Biochemist: What surface does this nanobody cover? Its target is a DUF2190 domain-containing protein from a marine sediment metagenome.

Target sequence: MTVATVIEAPTIFERRVIANATAVPIGTIMKLTDANTVVVSAADSDPFGGIAWVEHTASEGVTEMTVAMNGRWAITTTAAAIPPGNACSIGGADVVALATEADTIVGSVVGKVLNTIGGGGGVAIVEVGQLV

Starting nanobody: QVQLVESGGGLVQPGGSLRLSCAASGFTLIDYINYWVRQAPGKGPEWLSHMIGEGGDTKYTDSVKGRFTISRDNAKNTLYLQMNSLKPDDTAVYYCVALEPYESLEEYWGQGTQVTVSS

Predicted structure:
Amino acid sequence: MTVATVIEAPTIFERRVIANATAVPIGTIMKLTDANTVVVSAADSDPFGGIAWVEHTASEGVTEMTVAMNGRWAITTTAAAIPPGNACSIGGADVVALATEADTIVGSVVGKVLNTIGGGGGVAIVEVGQLV
Amino acid sequence: QVQLVESGGGLVQPGGSLRLSCAASGFTLIDYINYWVRQAPGKGPEWLSHMIGEGGDTKYTDSVKGRFTISRDNAKNTLYLQMNSLKPDDTAVYYCVALEPYESLEEYWGQGTQVTVSS
């Protein structure tokens, strides 16, 4: 799986405690595990914790990282279709899927998809942090 | 006049290899998201792989990861798909696509090239 790619740079950032000792490349979609802690996202409907803006290495001794909370990003999708203008949510490790109302409740929404994604998957152009 | 022209398709035996080419004119591939899509008979389109920017940002769907490699020759303005270890399930028309990601979000599609994998 591959990380998200920035198209237009974010302007809103958060500092989070990193609970994952593994390396986190720039562009990794993060899961929020409590009010201030992130891990690498791995599962559908994981709560959105931002997108890694600075690489974190497992042996740095640093327990905080910067995540982007907005920007325009290219993100790989699951196979399901996403109509343009619809919200997407975390759909697995570094992928997004069409958001459901349940995803809004659990905070899994990543942003608004600007292009058309057909039933065979693709690359969503996502305005991160923008709700429908 | 924007144009994408695919070539390199054909008949190949299972386990074989093919290299598809997609020549672009009227625009510069590096400024677009470049990707390959295939459509098997009676099925919907399936995204396979894409490349963004200077070529370091490549992505693959799980069914082709490790077997297919997307690449681009910027001097020739040409996108490639190297397909190895081909299977009968890879039989499809393969399309080259370019998506403008900043303003228009326009997609340009080639005409497709047929790949047939059979013994």

Structural biologist: It covers a patch of strands and loops where the target's hydrophobic I7, L114, V123 and I125 lie among polar residues such as T5 and R72. The nanobody meets it with its CDR2 and CDR3 loops and framework residue W47. Numbering is sequential along each chain, not an antibody scheme. All structures and effects on binding here are computed, with a score standing in for measurement.

Biochemist: What does Y102H + L105M do in the first round?

Structural biologist: It is predicted to boost binding and becomes the working design. In CDR3, H102 keeps tyrosine's contact with target I7 and its backbone hydrogen bond to R72, and adds a hydrogen bond to target E8. The flexible M105 reaches target N115 as well as L114 and I125. Either swap could be responsible.

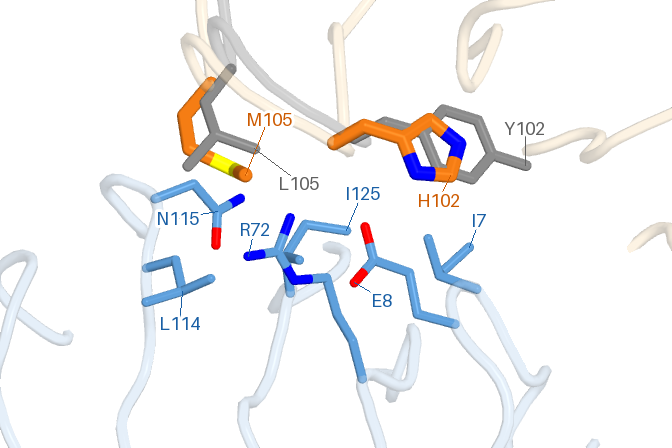
Y102H + L105M is shown with old side chains gray, new ones orange, and target I7, E8, R72, L114, N115 and I125 blue. Throughout, dashed lines are the polar contacts of just the one model drawn; only those that persist from model to model count as bonds in the text.

Biochemist: And L99H, also in CDR3?

Structural biologist: That is a large predicted loss. Leucine rests against target I125, whereas the histidine variant cannot be placed reliably on the target. A polar ring may be a poor partner for that hydrophobic side chain.

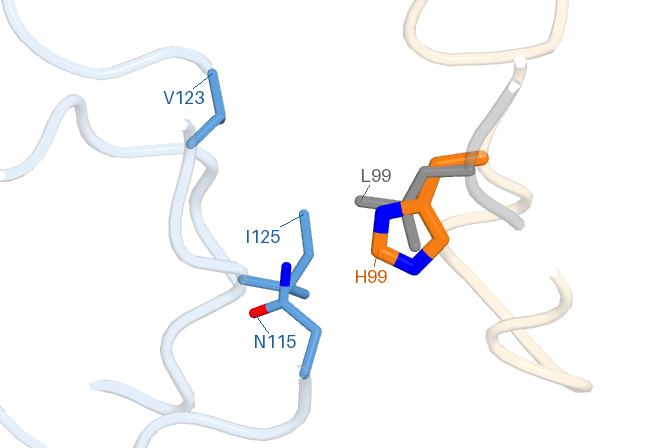
L99H is shown with target N115, V123 and I125.

Biochemist: How does D57S + P101N fare?

Structural biologist: It is far inferior by the score. In the working design, CDR2's D57 touches and hydrogen-bonds to target T5, while CDR3's P101 lies against target I7 and I125 and bonds to R72 through its backbone. The variant has no dependable binding model, and the swaps' effects cannot be separated.

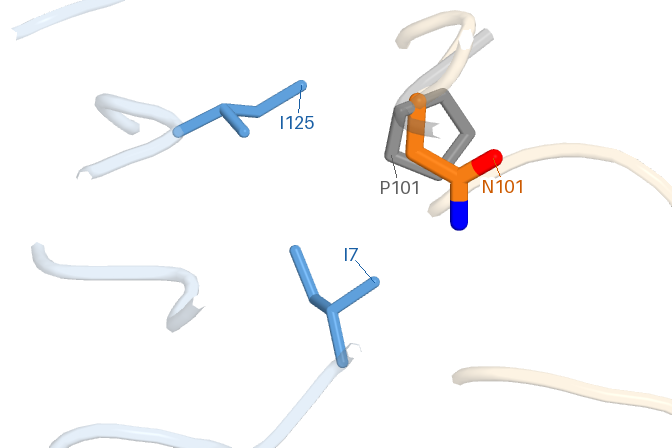
P101N appears beside target I7 and I125.

Biochemist: What about P101L + H102Y?

Structural biologist: It is predicted to be strongly deleterious, and the binding arrangement becomes uncertain. Leucine lacks the ring with which proline restrains the loop, and tyrosine made no bond to target E8 in the starting design. Both might contribute.

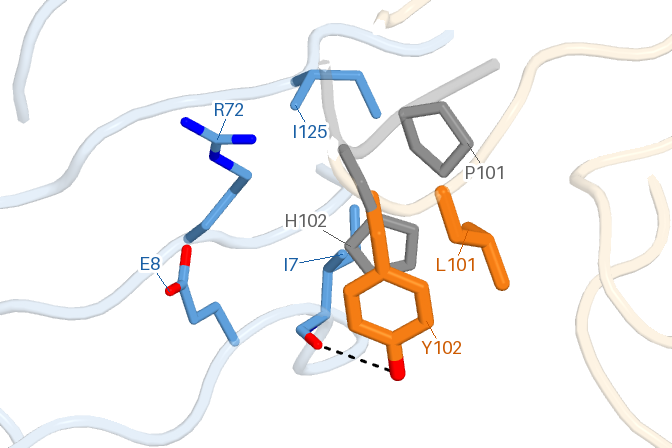
P101L + H102Y is drawn with target I7, E8, R72 and I125.

Biochemist: What comes of K59L + H102E?

Structural biologist: It is predicted to diminish binding sharply, leaving no trustworthy complex to inspect. K59 in CDR2 touches target T2 and hydrogen-bonds to T5, a bond leucine's side chain cannot make. Glutamate at 102 might also be repelled by the target's negatively charged E8.

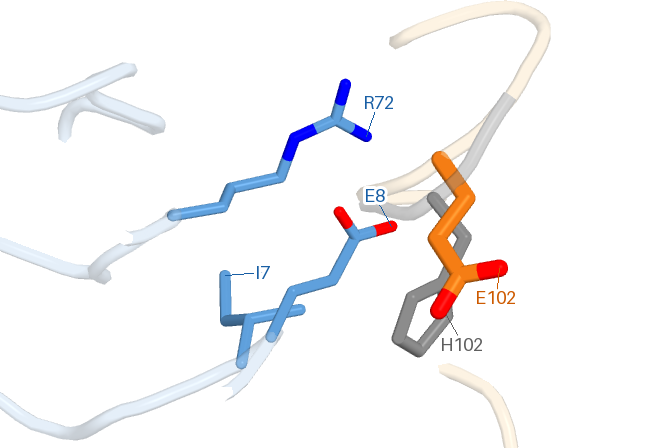
H102E is shown near target I7, E8 and R72.

Biochemist: And I52L + H102R?

Structural biologist: That pair is inferior by the score. Residue 52 in CDR2 contacts target T5 either way. R102 retains the contacts with target I7 and R72 and adds a hydrogen bond to I7's backbone, but makes none to E8, despite the opposite charge. That exchange may be unfavorable, though leucine's different branching could matter too.

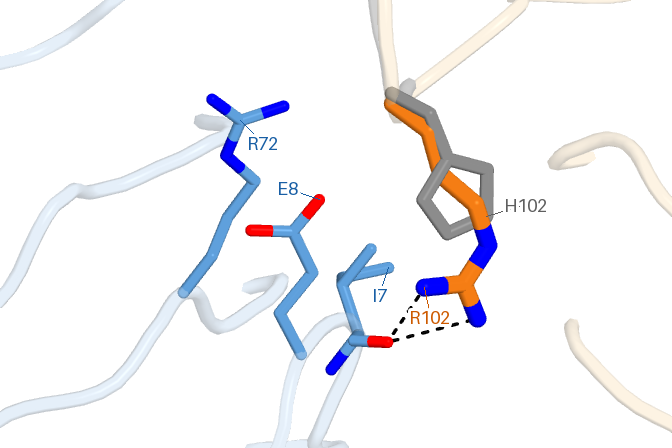
H102R appears with target I7, E8 and R72.

Biochemist: Where does I33V + T58N lead?

Structural biologist: To a predicted gain, so both swaps join the working design. In CDR1, I33 grazes target I7, A74, V123 and I125, and the smaller valine brushes only V123 and I125. Residue 58 in CDR2 has no consistent target contact before or after. Elsewhere, binder I52 picks up target I7 and binder D57 lets go of T5. These shifts do not clearly explain the gain.

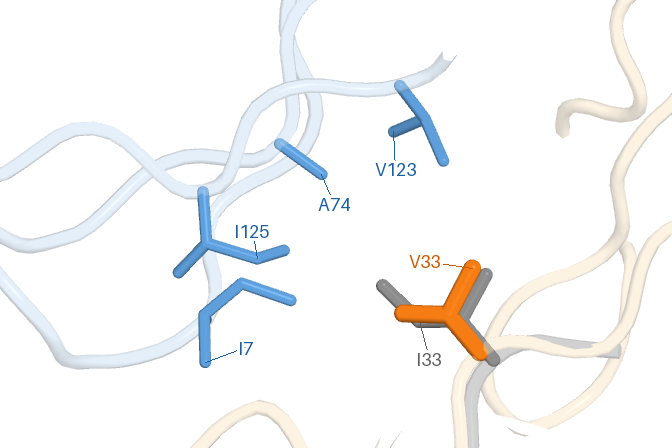
I33V is drawn with target I7, A74, V123 and I125.

Biochemist: What does D57L do?

Structural biologist: It is predicted to diminish binding. The aspartate now hydrogen-bonds to target T2, while leucine only skims target V3 and T5. It seems to give up a polar interaction for very little hydrophobic contact.

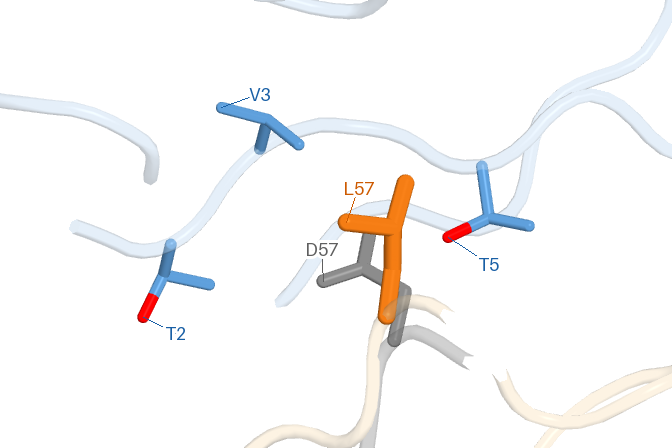
D57L is shown beside target T2, V3 and T5.

Biochemist: How does L99Y compare?

Structural biologist: It is far inferior by the score. L99 sits against target N115 and I125 in the working design, and no convincing placement emerges with tyrosine. As with histidine, a rigid ring with polar character may not fit where leucine does.

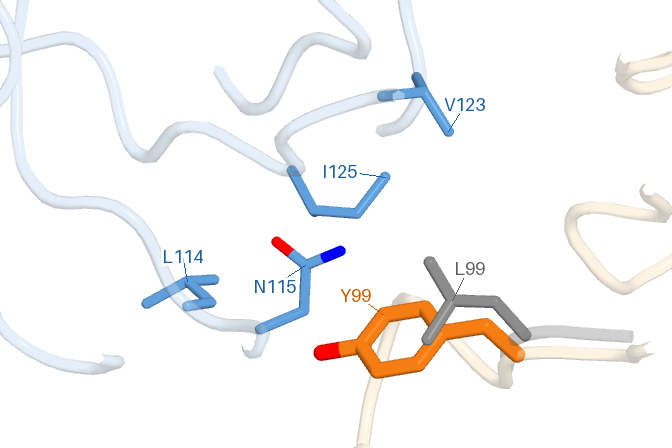
L99Y appears with target L114, N115, V123 and I125.

Biochemist: What happens with H102Y + M105L, restoring the starting residues?

Structural biologist: The reversal is predicted to be deleterious. Residue 102 loses its hydrogen bond to target E8, and 105 its contact with target N115, mirroring the first round. Binder I52 and L99 also part from target I7 and N115, respectively. This supports histidine and methionine as a pair, without dividing the credit.

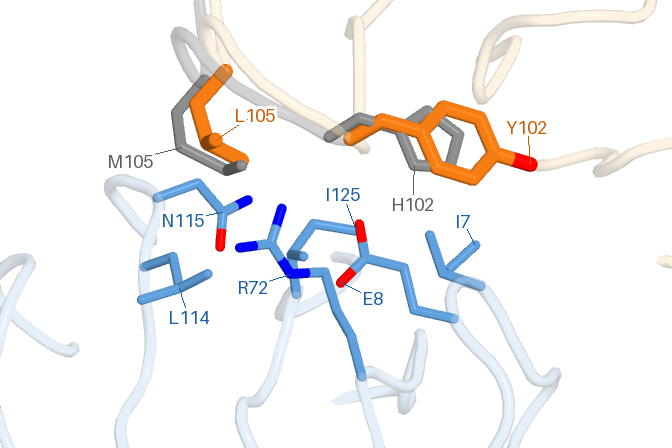
H102Y + M105L is drawn with target I7, E8, R72, L114, N115 and I125.

Biochemist: And the round with D57Y + M105V?

Structural biologist: It brings a large predicted loss. Tyrosine gives up the hydrogen bond to target T2 and finds no lasting contact in its place. V105 still meets target L114, N115 and I125, although a short, branched side chain may fill the space less well. Binder W47 also loses target T76, so the cost could have several sources.

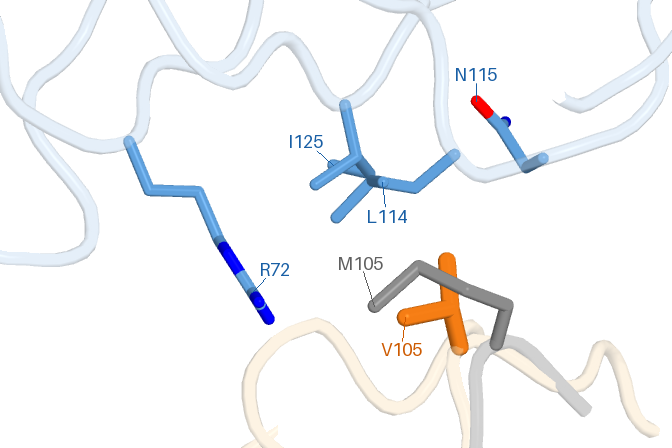
M105V is shown with target R72, L114, N115 and I125.

Biochemist: What is the result for K59Q + H102Q?

Structural biologist: It is predicted to diminish binding greatly. Q59 touches target T2 but lacks lysine's hydrogen bond to its backbone. Q102 keeps target I7 and R72 but drops the bond to E8. Binder V33 gains packing against target V123, and D57 a hydrogen bond to target T5, apparently without compensating. Polarity alone seems insufficient at one or both swapped positions.

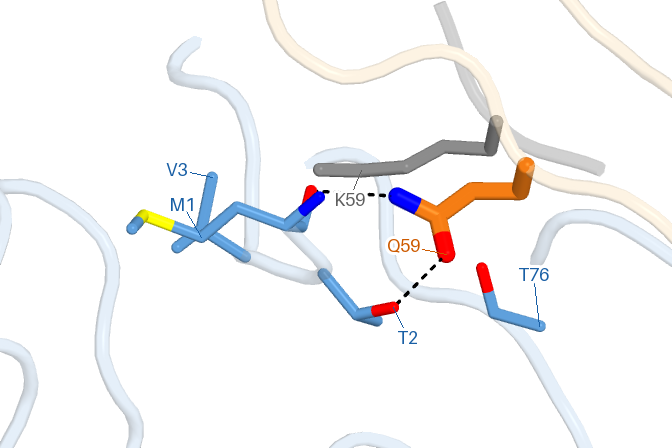
K59Q appears near target M1, T2, V3 and T76.

Biochemist: How about P101F + M105L?

Structural biologist: That is predicted to be highly deleterious. Phenylalanine preserves proline's contacts with target I7, I125 and R72, but L105 holds only target L114, losing N115 and I125. Binder I52 and L99 lose target I7 and N115, respectively, while D57 gains a bond to the backbone of target V3. The bulky ring may disturb its neighbors, adding to any cost of removing methionine.

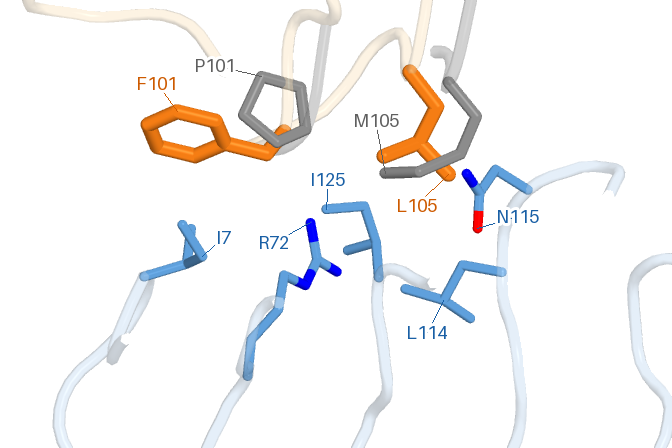
P101F + M105L is drawn with target I7, R72, L114, N115 and I125.

Biochemist: And P101I by itself?

Structural biologist: It is inferior by the score. Isoleucine keeps the same target partners, yet binder I52 and H102 both lose touch with target I7, even as K59 gains target V3. Since this swap stands alone, it suggests that proline helps shape the loop so that other residues can pack.

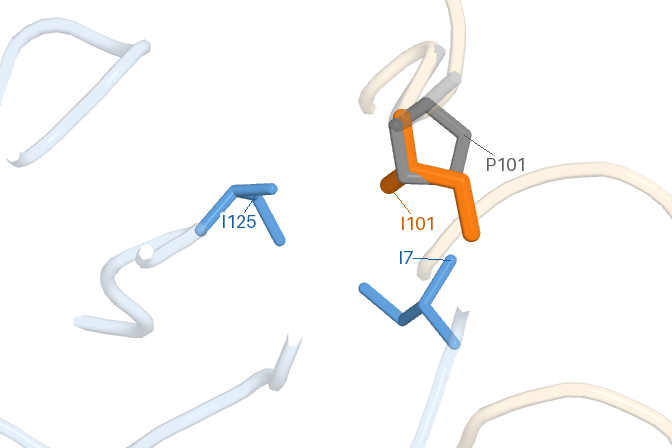
P101I is shown beside target I7 and I125.

Biochemist: What does H50T do in CDR2?

Structural biologist: It is predicted to be beneficial and enters the working design. Threonine contacts target V123 just as histidine does, so the visible changes lie elsewhere. Binder D57 now touches and hydrogen-bonds to target T5, K59 bonds to it too, and I52 loses target I7. The smaller side chain may let CDR2 settle better around T5.

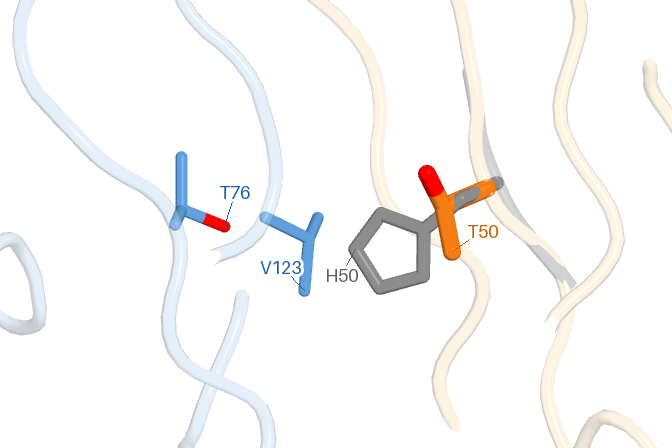
H50T appears with target T76 and V123.

Biochemist: What follows from L99K?

Structural biologist: A large predicted loss. Leucine's packing against target N115 and I125 gives way to a complex too uncertain to interpret. Lysine is flexible and has no ring, so the likelier common thread with histidine and tyrosine is that this spot prefers a compact, wholly nonpolar side chain.

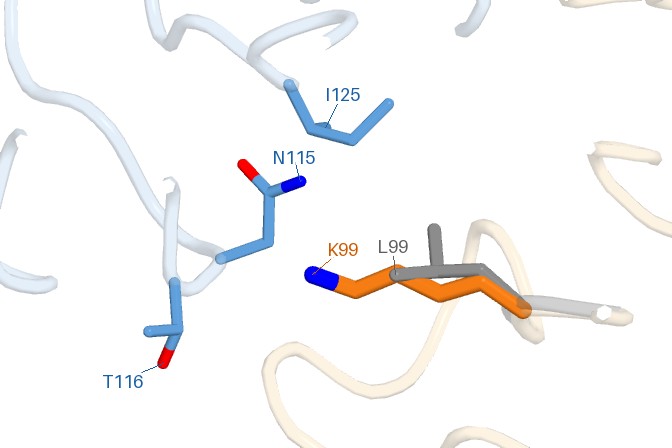
L99K, laid onto the earlier design's pose, is shown with target N115, T116 and I125.

Biochemist: And H102L?

Structural biologist: It is predicted to diminish binding. Leucine retains the backbone bond to target R72, but loses I7 and touches E8 without hydrogen-bonding to it. Binder D57 also stops packing against target T5. This single swap suggests that histidine is useful because it combines packing with a polar bond.

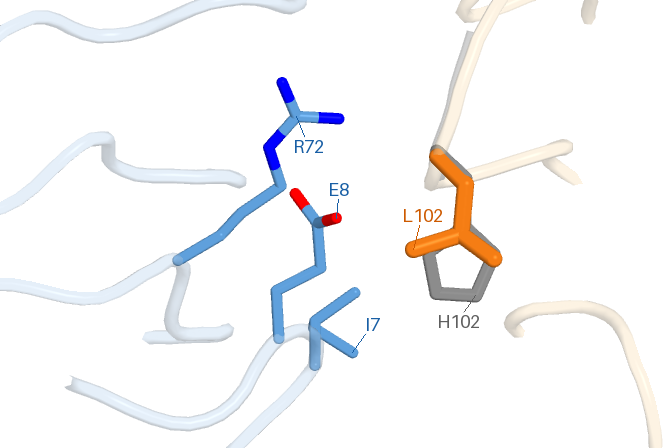
H102L is drawn with target I7, E8 and R72.

Biochemist: Which design comes out best overall?

Structural biologist: The one carrying I33V + H50T + T58N + Y102H + L105M. It is far superior to the start by the score, and its interface is predicted with confidence.

Final nanobody: QVQLVESGGGLVQPGGSLRLSCAASGFTLIDYVNYWVRQAPGKGPEWLSTMIGEGGDNKYTDSVKGRFTISRDNAKNTLYLQMNSLKPDDTAVYYCVALEPHESMEEYWGQGTQVTVSS

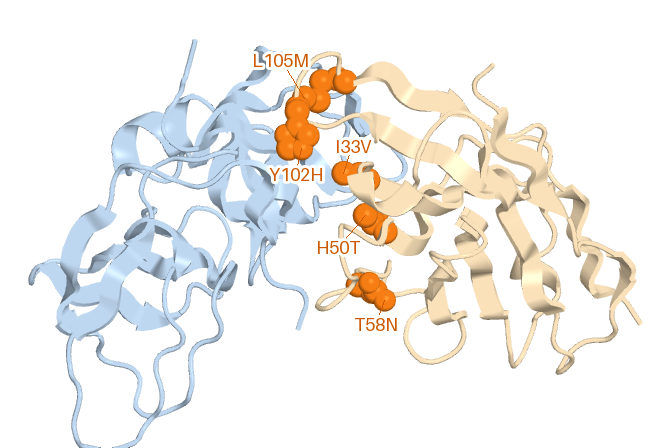
The whole final complex is shown with the target pale blue, the binder pale orange, and side chains that differ from the start as orange spheres.

Biochemist: So what does this target want from a binder?

Structural biologist: The predictions favor closely fitted nonpolar packing with specific hydrogen bonds alongside. In CDR3, that means compact, hydrophobic L99 against target N115 and I125, rigid P101 against I7, and flexible M105 against L114 and I125. Binder H102 both touches target I7 and bonds to E8, and the backbones of 101 and 102 engage target R72.

In CDR2, they favor small T50 against target V123, I52 against T5, and D57 and K59 as hydrogen-bond partners for the target's N-terminal stretch. Framework W47 covers target T76 and G121 to V123 and pairs its backbone with that of G120, though no swap tests it. Binder V33 and N58 are favored together, for unclear reasons.

The predictions argue against polar rings or a positive charge at binder position 99, replacing the proline at 101, and hydrophobic side chains at 57. They also disfavor giving up the bond to target E8, which none of the alternatives to H102 is seen to make.